A nanobody against a plant phosphotransfer protein, built up one change at a time

The target is a histidine-containing phosphotransfer protein from flowering plants (Mesangiospermae), a family that relays phosphate groups in plant signalling. The sequence used here may be one domain of it.

Target sequence: MESDRLQKLYIDFASVVFREGFLDNQYTQLQQLQDESEPKFVLQVGTLFLEDSGKLINGLRSILDQQDVDFEKLDACVRKLMGSSASIGARRVKNVCMAFHNSCKKGSKEGCLKCLQQVAQEYLLVKRKLETLFKLETQILAAGGSVPLLSQ

The binder is a nanobody, a single antibody domain that meets its target mainly through three loops, CDR1, CDR2 and CDR3.

Starting binder sequence: QVQLVESGGGLVQPGGSLRLSCAASGITISRLIVGWYRQAPGKQRELVARSYTEDRKNYADSVKGRFTISRDNDKSTVYLQMNSLKPEDTAVYYCNIINLAGGDSPFFESWGQGTQVTVSS

In silico complex, binder last:
């Protein structure tokens, strides 16, 4: 069946995404909230994460572009991104946010600029993985199948 | 502790309207994912409406154009405006909220106790 083939592709791709740490078990926990009446719940939450995180990263850039960096304001933005990343299971982004938070606490502009570069890179990587997962999920649903619960 | 209390249910004739309210205590709802589910006797619970943001909403096909989910952030209250009611809409309606983690708040999901809606001539 077409849905069986798509489900296999989805599982195979997702196994790489999990193995490389782009997503963790929190993504699977979100899938458990998804059902027949709301089959795109994870897609919607993930899309919200991508939109909000993009705005937060732009905000981090703006704060770091100031002559005098407001590290308290910067840290508040980092903590929002860290929490949002944890909620979707974006482990690599969350880990960079942890390092970013430490640089904010030290008041290290150079450390924060390095972390900004890293978090922007990791965001783009996980964005591409999520967009691929969502495309496969949409195709599975269009073929009359259900999105598989991913294993840990 | 977050508590959800639904109100506004009752008996209504076909073609009538009801407005359900869900008062959330102990939390600000402006960044929450909010929703309404219903369960008729002997049937599985089903989504009626979900609001991921004010601009990103999803409705069950059976209620599109008749029901509207909304919120009042100042009152921490979620609404379901139900118009053109049909006997098939008879169910217990449940409010649902989901908090995604961020800053100081943990991930959680919460449900109300439900309010009965009966559409009968």
């Amino acid at each position: 069946m077409e849905s069986d083939r798509l489900q296999k592709l989805y599982i195979d791709f997702a196994s790489v995404v999990f193995r490389e740490g782009f997503l963790d078990n929190q993504y699977t926990q979100l899938q458990q909230l998804q059902d027949e009446s709301e089959p795109k719940f994870v897609l919607q939450v993930g899309t919200l994460f991508l939109e909000d995180s993009g705005k937060l990263i732009n905000g981090l850039r703006s704060i770091l572009d100031q002559q005098d960096v407001d590290f308290e304001k910067l840290d508040a933005c980092v903590r929002k991104l860290m929490g949002s990343s944890a909620s979707i299971g974006a482990r690599r982004v969350k880990n960079v946010c942890m390092a970013f938070h430490n640089s904010c606490k030290k008041g290290s502009k150079e450390g924060c600029l390095k972390c900004l570069q890293q978090v922007a890179q990791e965001y783009l990587l996980v964005k591409r993985k999520l967009e691929t997962l969502f495309k496969l999920e949409t195709q599975i649903l269009a073929a009359g199948g259900s999105v598989p619960l991913l294993s840990q | 502790q977050v508590q959800l209390v639904e109100s506004g249910g009752g008996l209504v004739q076909p073609g009538g309207s009801l407005r359900l309210s869900c008062a959330a205590s102990g939390i600000t709802i402006s960044r929450l994912i909010v929703g309404w589910y219903r369960q008729a006797p002997g049937k599985q619970r089903e989504l009626v409406a979900r609001s991921y943001t004010e601009d990103r909403k999803n409705y069950a096909d059976s209620v599109k154009g008749r029901f509207t989910i909304s919120r009042d952030n100042d009152k921490s209250t979620v609404y379901l405006q139900m118009n053109s009611l049909k006997p098939e809409d008879t169910a217990v309606y449940y409010c649902n909220i989901i908090n995604l983690a961020g800053g100081d708040s943990p991930f959680f999901e919460s449900w109300g106790q439900g309010t009965q809606v009966t559409v009968s001539s």

Residues are numbered sequentially along each chain, not by an antibody scheme. All structures and binding outcomes here are computed predictions; none has been measured.

In the starting model, the binder sits across several target helices and the acidic loop at D35 to E38. From CDR2, R50 forms a salt bridge with target E38 and R56 another with E51, while Y52 hydrogen-bonds to E38 and lies against F41 and Q44. The framework helps: Y37 hydrogen-bonds to E38, and the backbone of L47 to S37. In CDR3, I98 rests on target F41, L100 on V45 and S87, and F107 on L30. A101 uses its backbone to hydrogen-bond with S84 and S87, and D104 pairs with R79. This design is the first baseline. Each round alters the current baseline, and a variant replaces it only if it is predicted to bind better.

Round 1. The changes are Y52->H in CDR2 and A101->I in CDR3. In the Y52->H, A101->I variant, the binder's hold on the target is predicted to be much weaker. Y52 had joined a hydrogen bond to target E38 with packing on F41 and Q44, and A101 had held S84 and S87 through its backbone. With both replaced, the model finds no placement it can trust. Isoleucine's extra bulk may crowd the space beside S87, but the two effects cannot be separated. The baseline stays.

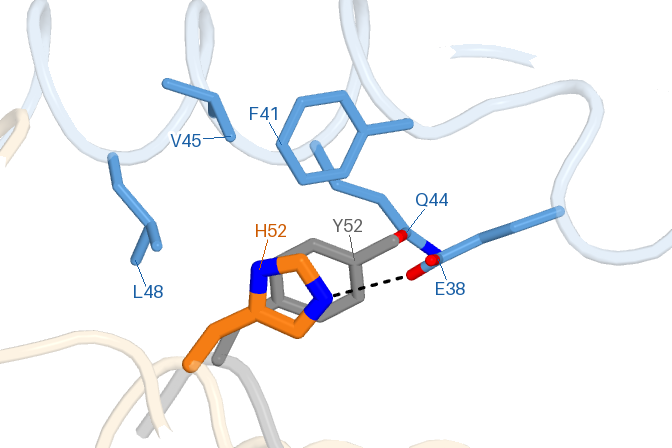
Y52->H in close-up, with the old side chain gray, the new one orange, and target residues E38, F41, Q44, V45 and L48 blue. Dashes in these pictures mark polar contacts in a single prediction; a bond that most other predictions lack is treated as absent in the text.

Round 2. Three changes come together: R50->S and R56->L in CDR2, and I98->T in CDR3. Following them, this binder is predicted to bind the target much less tightly. The arginines had paired with target E38 and E51, and I98 had covered F41. Serine and leucine carry no charge, so neither can replace a salt bridge, which probably contributes to the loss. No reliable pose emerges, and the share owed to I98->T is unknown. The baseline is unchanged.

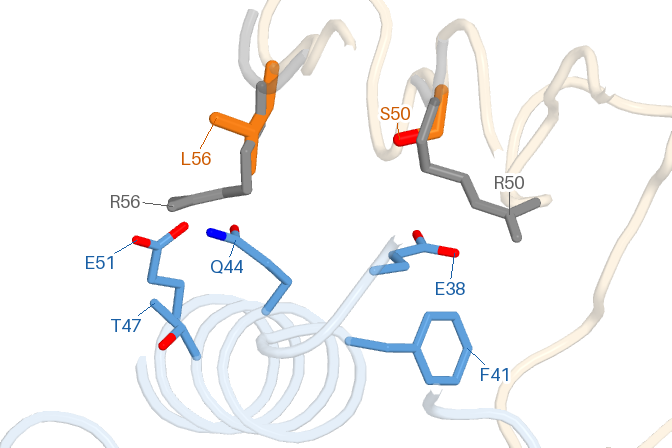
R50->S and R56->L laid onto the earlier design's pose, near target residues E38, F41, Q44, T47 and E51.

Round 3. The changes are I98->D and L100->A, both in CDR3. When introduced into this binder, they are predicted to impair binding to the target severely. I98 had packed against target F41, and L100 against V45 and S87. Aspartate puts a negative charge where an oily side chain met an aromatic ring, and alanine is much smaller than leucine; both plausibly weaken this contact surface. The interface can no longer be placed with confidence, and the pair is dropped.

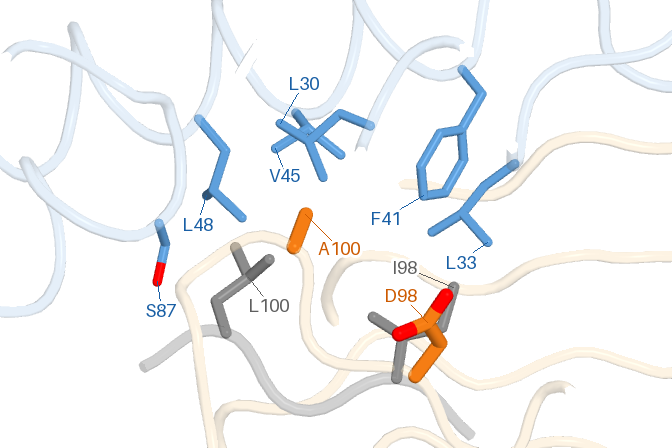
I98->D and L100->A laid onto the earlier design's pose, near target residues L30, L33, F41, V45, L48 and S87.

Round 4. The single change is F107->L, in CDR3. In this binder, F107->L is predicted to boost binding by a large margin. The phenylalanine had packed on target L30; the leucine packs on Q29 and L33 instead. Elsewhere, I33 now meets F41, Y52 also reaches V45, and T53 touches L48, while the A101 bond to S84 and the D104 salt bridge with R79 disappear. The smaller leucine may let the binder settle better against the helices, though the contacts alone do not prove it. This variant becomes the baseline.

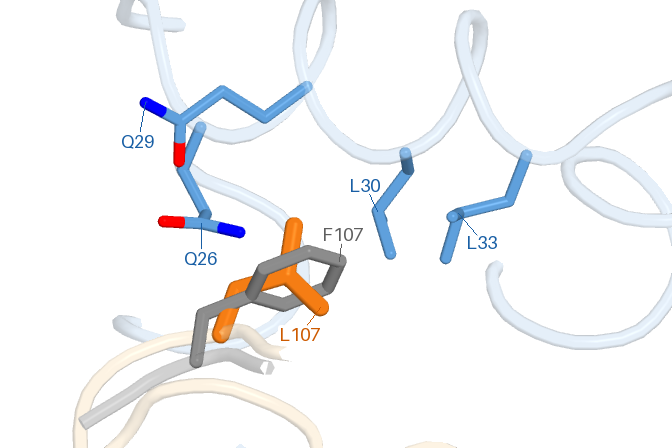
F107->L with the old binder laid onto the new pose, near target residues Q26, Q29, L30 and L33.

Round 5. Three CDR2 changes are made: R50->K, Y52->E and R56->K. In the resulting variant, the binder's hold on the target is predicted to be much weaker. R50 had paired with target E38, R56 with E51 while also hydrogen-bonding to Q44, and Y52 had bonded to E38 and packed on F41, Q44 and V45. Both lysines keep their positive charge, but glutamate places a negative charge near the target's own E38, a likely source of repulsion. The model gives no dependable pose, and the lysines are not tested apart from the glutamate. The baseline stays.

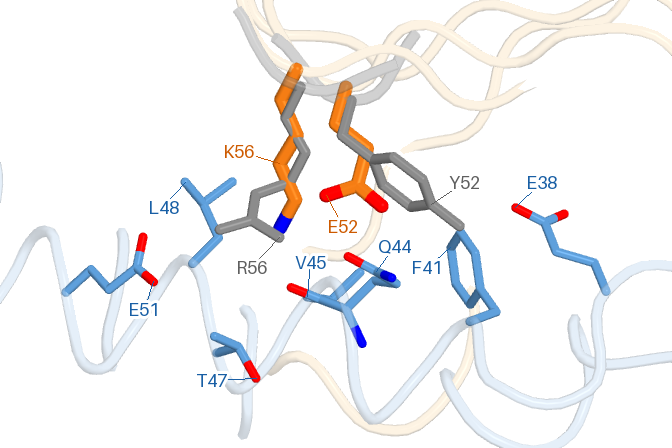
Y52->E and R56->K laid onto the earlier design's pose, near target residues E38, F41, Q44, V45, T47, L48 and E51.

Round 6. The changes are R56->W in CDR2 and A101->V in CDR3. Following them, this binder is predicted to bind the target much less tightly. R56 had bridged to target E51 and hydrogen-bonded to Q44; A101 had bonded to S87 through its backbone. Tryptophan is large but uncharged, so it cannot restore the salt bridge, a probable part of the cost. The binding pose is lost to the model, and valine's own effect remains open. Neither change is kept.

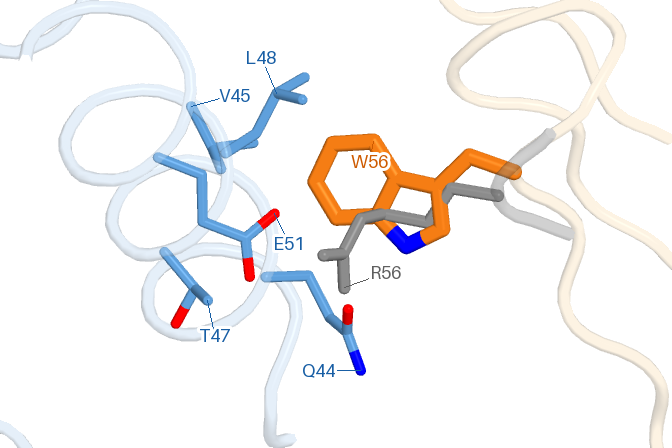
R56->W laid onto the earlier design's pose, near target residues Q44, V45, T47, L48 and E51.

Round 7. The changes are N58->V in CDR2 and E109->Q in CDR3. When introduced into this binder, they are predicted to improve binding to the target clearly. N58 had no lasting contact, and V58 only grazes target Q44. E109 had packed on L33, which Q109 now touches lightly. Removing a negative charge beside an oily leucine may help, but the contacts hardly grow, so they do not account for the gain, and the two changes are not separated. Both carry forward in the new baseline.

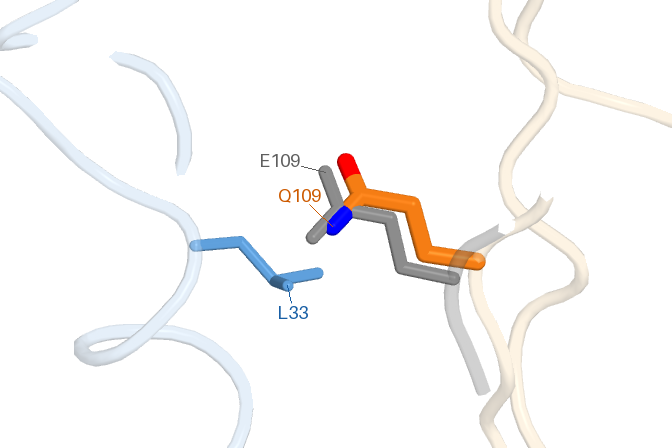
E109->Q in close-up, near target residue L33.

Round 8. Three changes are tried: Y52->F and R56->S in CDR2, and I98->Y in CDR3. In this binder, the set is predicted to reduce binding greatly. F52 leaves target E38, F41, Q44 and V45 and packs on L48. S56 makes only passing contact with L48 and D52, losing the salt bridge with E51. Y98 keeps its packing on L33 and F41 and adds a hydrogen bond to E38, while the L47 backbone bond to S37 is lost. Serine's lack of charge probably matters, but no one change can be blamed. The baseline stays.

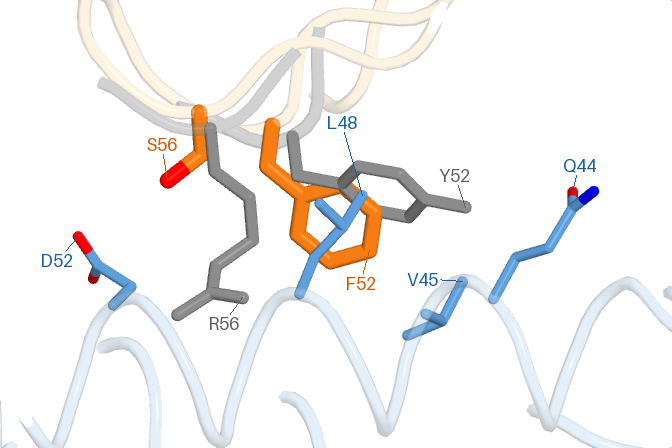
Y52->F and R56->S with the old binder laid onto the new pose, near target residues Q44, V45, L48 and D52.

Round 9. The single change is Y52->S, in CDR2. In the Y52->S variant, the binder's hold on the target is predicted to be much weaker. The tyrosine had packed on target F41, Q44 and V45 and hydrogen-bonded to E38. Serine is polar too, but it is small and has no ring to cover those residues, which likely explains the loss. The model cannot settle on a pose. Here position 52 is tested alone, so the penalty belongs to this change. The tyrosine stays.

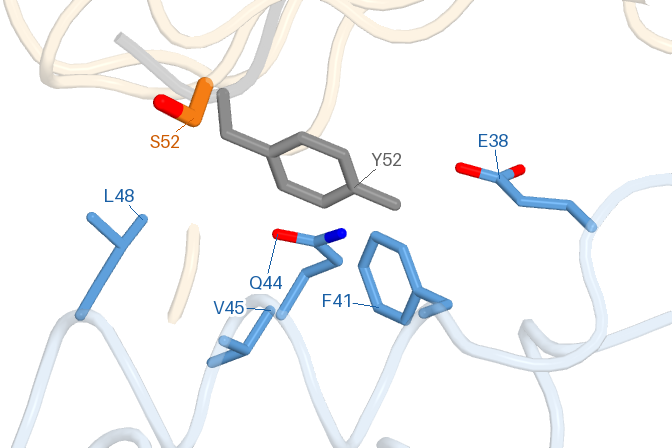
Y52->S laid onto the earlier design's pose, near target residues E38, F41, Q44, V45 and L48.

Round 10. The single change is F108->W, near the end of CDR3. Following F108->W, this binder is predicted to bind the target about as tightly as the baseline. Neither the phenylalanine nor the tryptophan has a lasting contact with the target, which fits the flat result: a larger ring gains little where it meets nothing. The change is not carried forward.

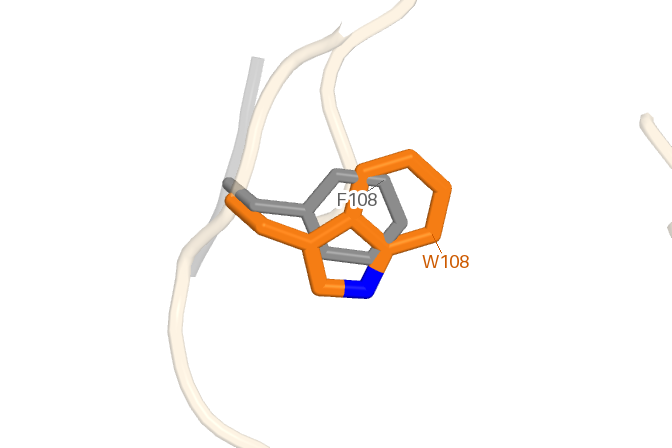
F108->W in close-up, with no target residue near enough to be drawn.

Round 11. The changes are L100->V and A101->H, neighbours in CDR3. When introduced into this binder, they are predicted to impair binding to the target severely. V100 still packs on target V45 but loses its packing on S87, gaining a backbone hydrogen bond there instead. H101 merely brushes S87, without the backbone bond A101 had made. G102 picks up a backbone bond to S87, and Q109 packs on L33. Histidine's larger side chain may disturb the close approach at S87, but the pair is not separated. The baseline stays.

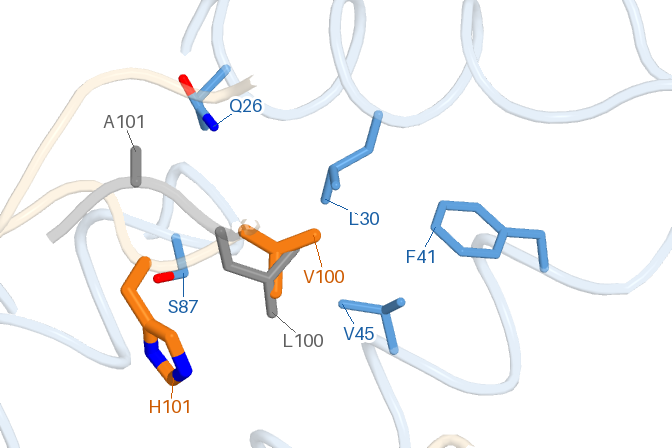
L100->V and A101->H in close-up, near target residues Q26, L30, F41, V45 and S87.

Round 12. The single change is I98->G, in CDR3. In this binder, I98->G is predicted to reduce binding greatly. The isoleucine had packed on target L33 and F41. Glycine has no side chain to fill that place, the likely reason that no trustworthy pose survives. Because nothing else changes, the result points directly to the value of a side chain here. I98 is kept.

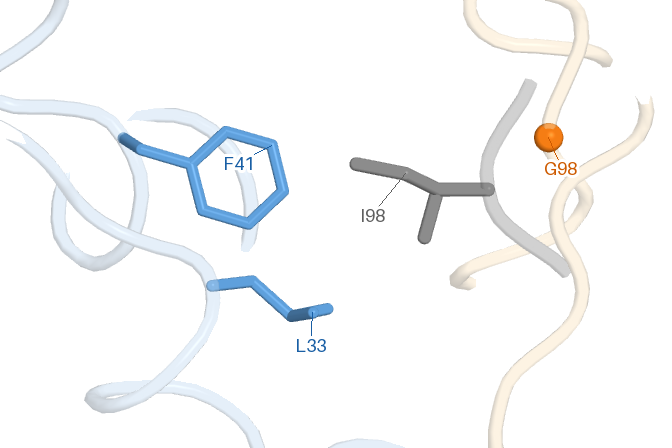
I98->G in close-up, near target residues L33 and F41.

Round 13. Three CDR3 changes are made: A101->P, G102->T and L107->A. In the resulting variant, the binder's hold on the target is predicted to be weaker, a plain loss rather than a collapse. P101 keeps the backbone hydrogen bond to target S87 and packs on Q26. T102 still skims S87 but no longer G83. A107 only grazes Q29, where L107 had packed. Alanine's smaller side chain is a reasonable suspect, though the other changes may contribute. None is kept.

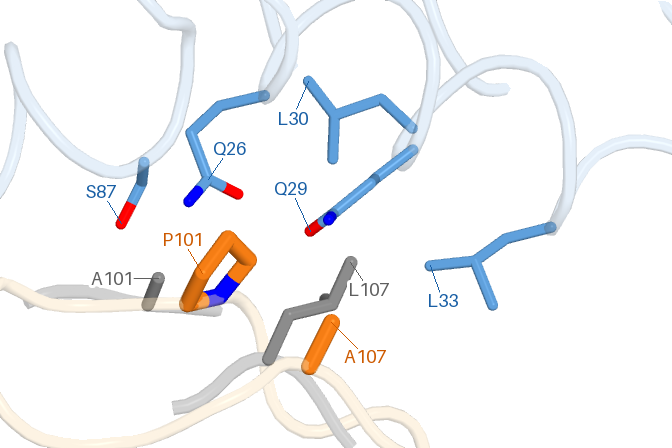
A101->P and L107->A in close-up, near target residues Q26, Q29, L30, L33 and S87.

Round 14. The changes are Y52->N in CDR2 and A101->V in CDR3. Following them, this binder is predicted to bind the target much less tightly. Y52 had bonded to target E38 and covered F41, Q44 and V45, while the backbone of A101 had bonded to S87. Asparagine is polar but has no aromatic ring, so it probably cannot replace the tyrosine's packing. The model yields no pose worth trusting, and valine's part is unresolved. The baseline stays.

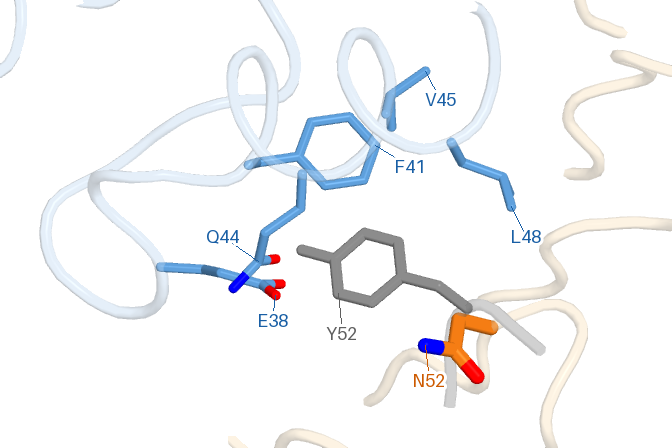
Y52->N in close-up, near target residues E38, F41, Q44, V45 and L48.

Round 15. The single change is I33->L, in CDR1. When introduced into this binder, I33->L is predicted to have almost no effect on binding to the target. Both side chains pack on target F41, and they are alike in size and oiliness, which suits the near-tie. L100 loses its packing on S87, apparently at little cost. The isoleucine remains in the baseline.

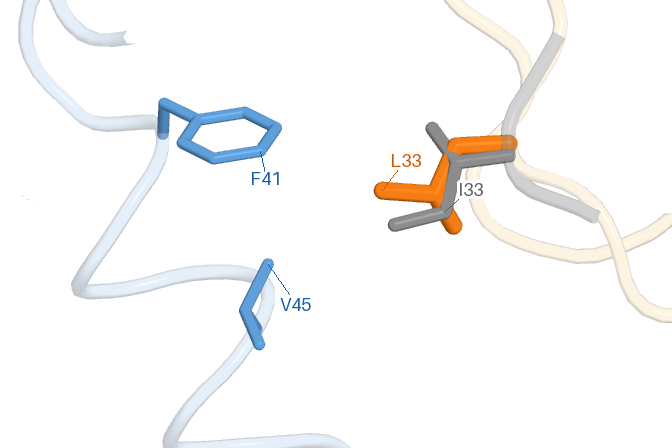
I33->L in close-up, near target residues F41 and V45.

Round 16. Three changes come together: R31->N in CDR1, Y52->F in CDR2 and G103->V in CDR3. In this binder, the set is predicted to boost binding clearly. Position 31 has no lasting contact before or after. F52 gives up the hydrogen bond to target E38 but keeps its packing on F41, Q44 and V45. V103 packs on M82, where G103 had only brushed G83. Valine's added oily surface may help, but the gain belongs to the set. All three changes enter the new baseline.

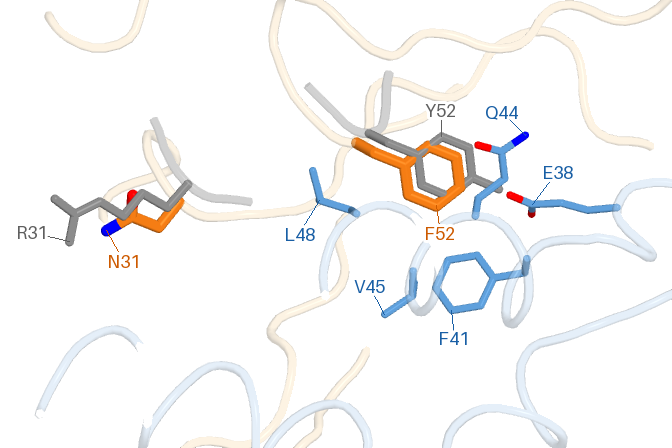
R31->N and Y52->F in close-up, near target residues E38, F41, Q44, V45 and L48.

Round 17. The single change is F52->L, in CDR2. In the F52->L variant, the binder's hold on the target is predicted to be much weaker. L52 packs only on target Q44, losing F41 and V45. The disturbance spreads: Y37 loses its hydrogen bond to E38, and L47 loses its contacts with S37, while R50 packs on F41 and the backbone of R45 bonds to S37. Leucine is oily but not aromatic, so the ring itself probably matters here. The phenylalanine stays.

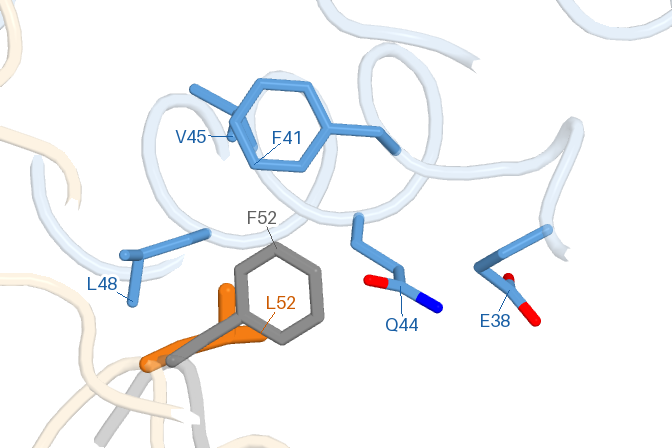
F52->L in close-up, near target residues E38, F41, Q44, V45 and L48.

The best design is therefore the baseline set in round 16, which carries R31->N, Y52->F, N58->V, G103->V, F107->L and E109->Q. It is predicted to bind far better than the starting design, and its modelled interface is confident.

Best binder sequence: QVQLVESGGGLVQPGGSLRLSCAASGITISNLIVGWYRQAPGKQRELVARSFTEDRKVYADSVKGRFTISRDNDKSTVYLQMNSLKPEDTAVYYCNIINLAGVDSPLFQSWGQGTQVTVSS

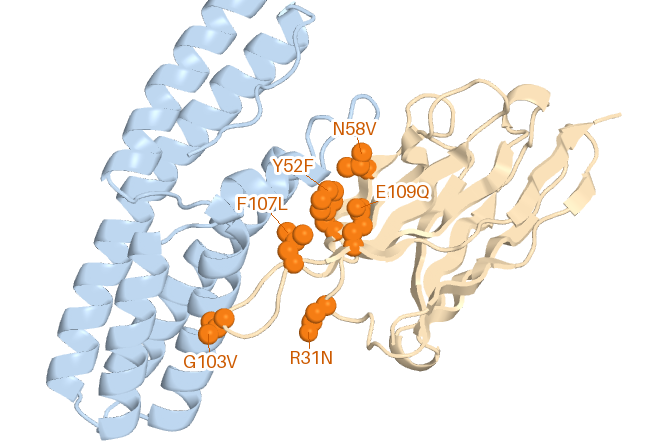
The whole complex, with the target pale blue, the binder pale orange, and the side chains that differ from the start shown as orange spheres.

What this target wants from a binder

The predictions favor an aromatic side chain at binder position 52, over target F41, Q44 and V45. Serine and leucine each fail there alone. Phenylalanine belongs to one improved set and one failed set, so the tyrosine's hydrogen bond to E38 seems dispensable only in the right company.

Around that ring, they favor arginine at 50 and 56, facing target E38 and E51. Every replacement tried at either position accompanies a large loss, but always alongside other changes, so even lysine has not been judged fairly.

In CDR3, position 98 needs a side chain that covers target L33 and F41. Isoleucine serves well and glycine alone fails; threonine, aspartate and tyrosine fail only in mixed sets. At 107, leucine is strongly favored over phenylalanine, while alanine appears in a weaker set. A small residue at 101, with its backbone bonded to S87, looks prudent: every replacement there accompanies a loss, though none is tested alone. The same caution applies to leucine at 100.

Some positions are more forgiving. Isoleucine and leucine are nearly equal at 33, against F41, and the ring at 108 can grow without clear effect. Valine at 58 and 103, glutamine at 109 and asparagine at 31 come with improved sets, but their separate worth is unknown. What to avoid, on these predictions, is emptying position 98, losing the ring at 52, or giving up the arginines that face the target's acidic residues without a tested reason.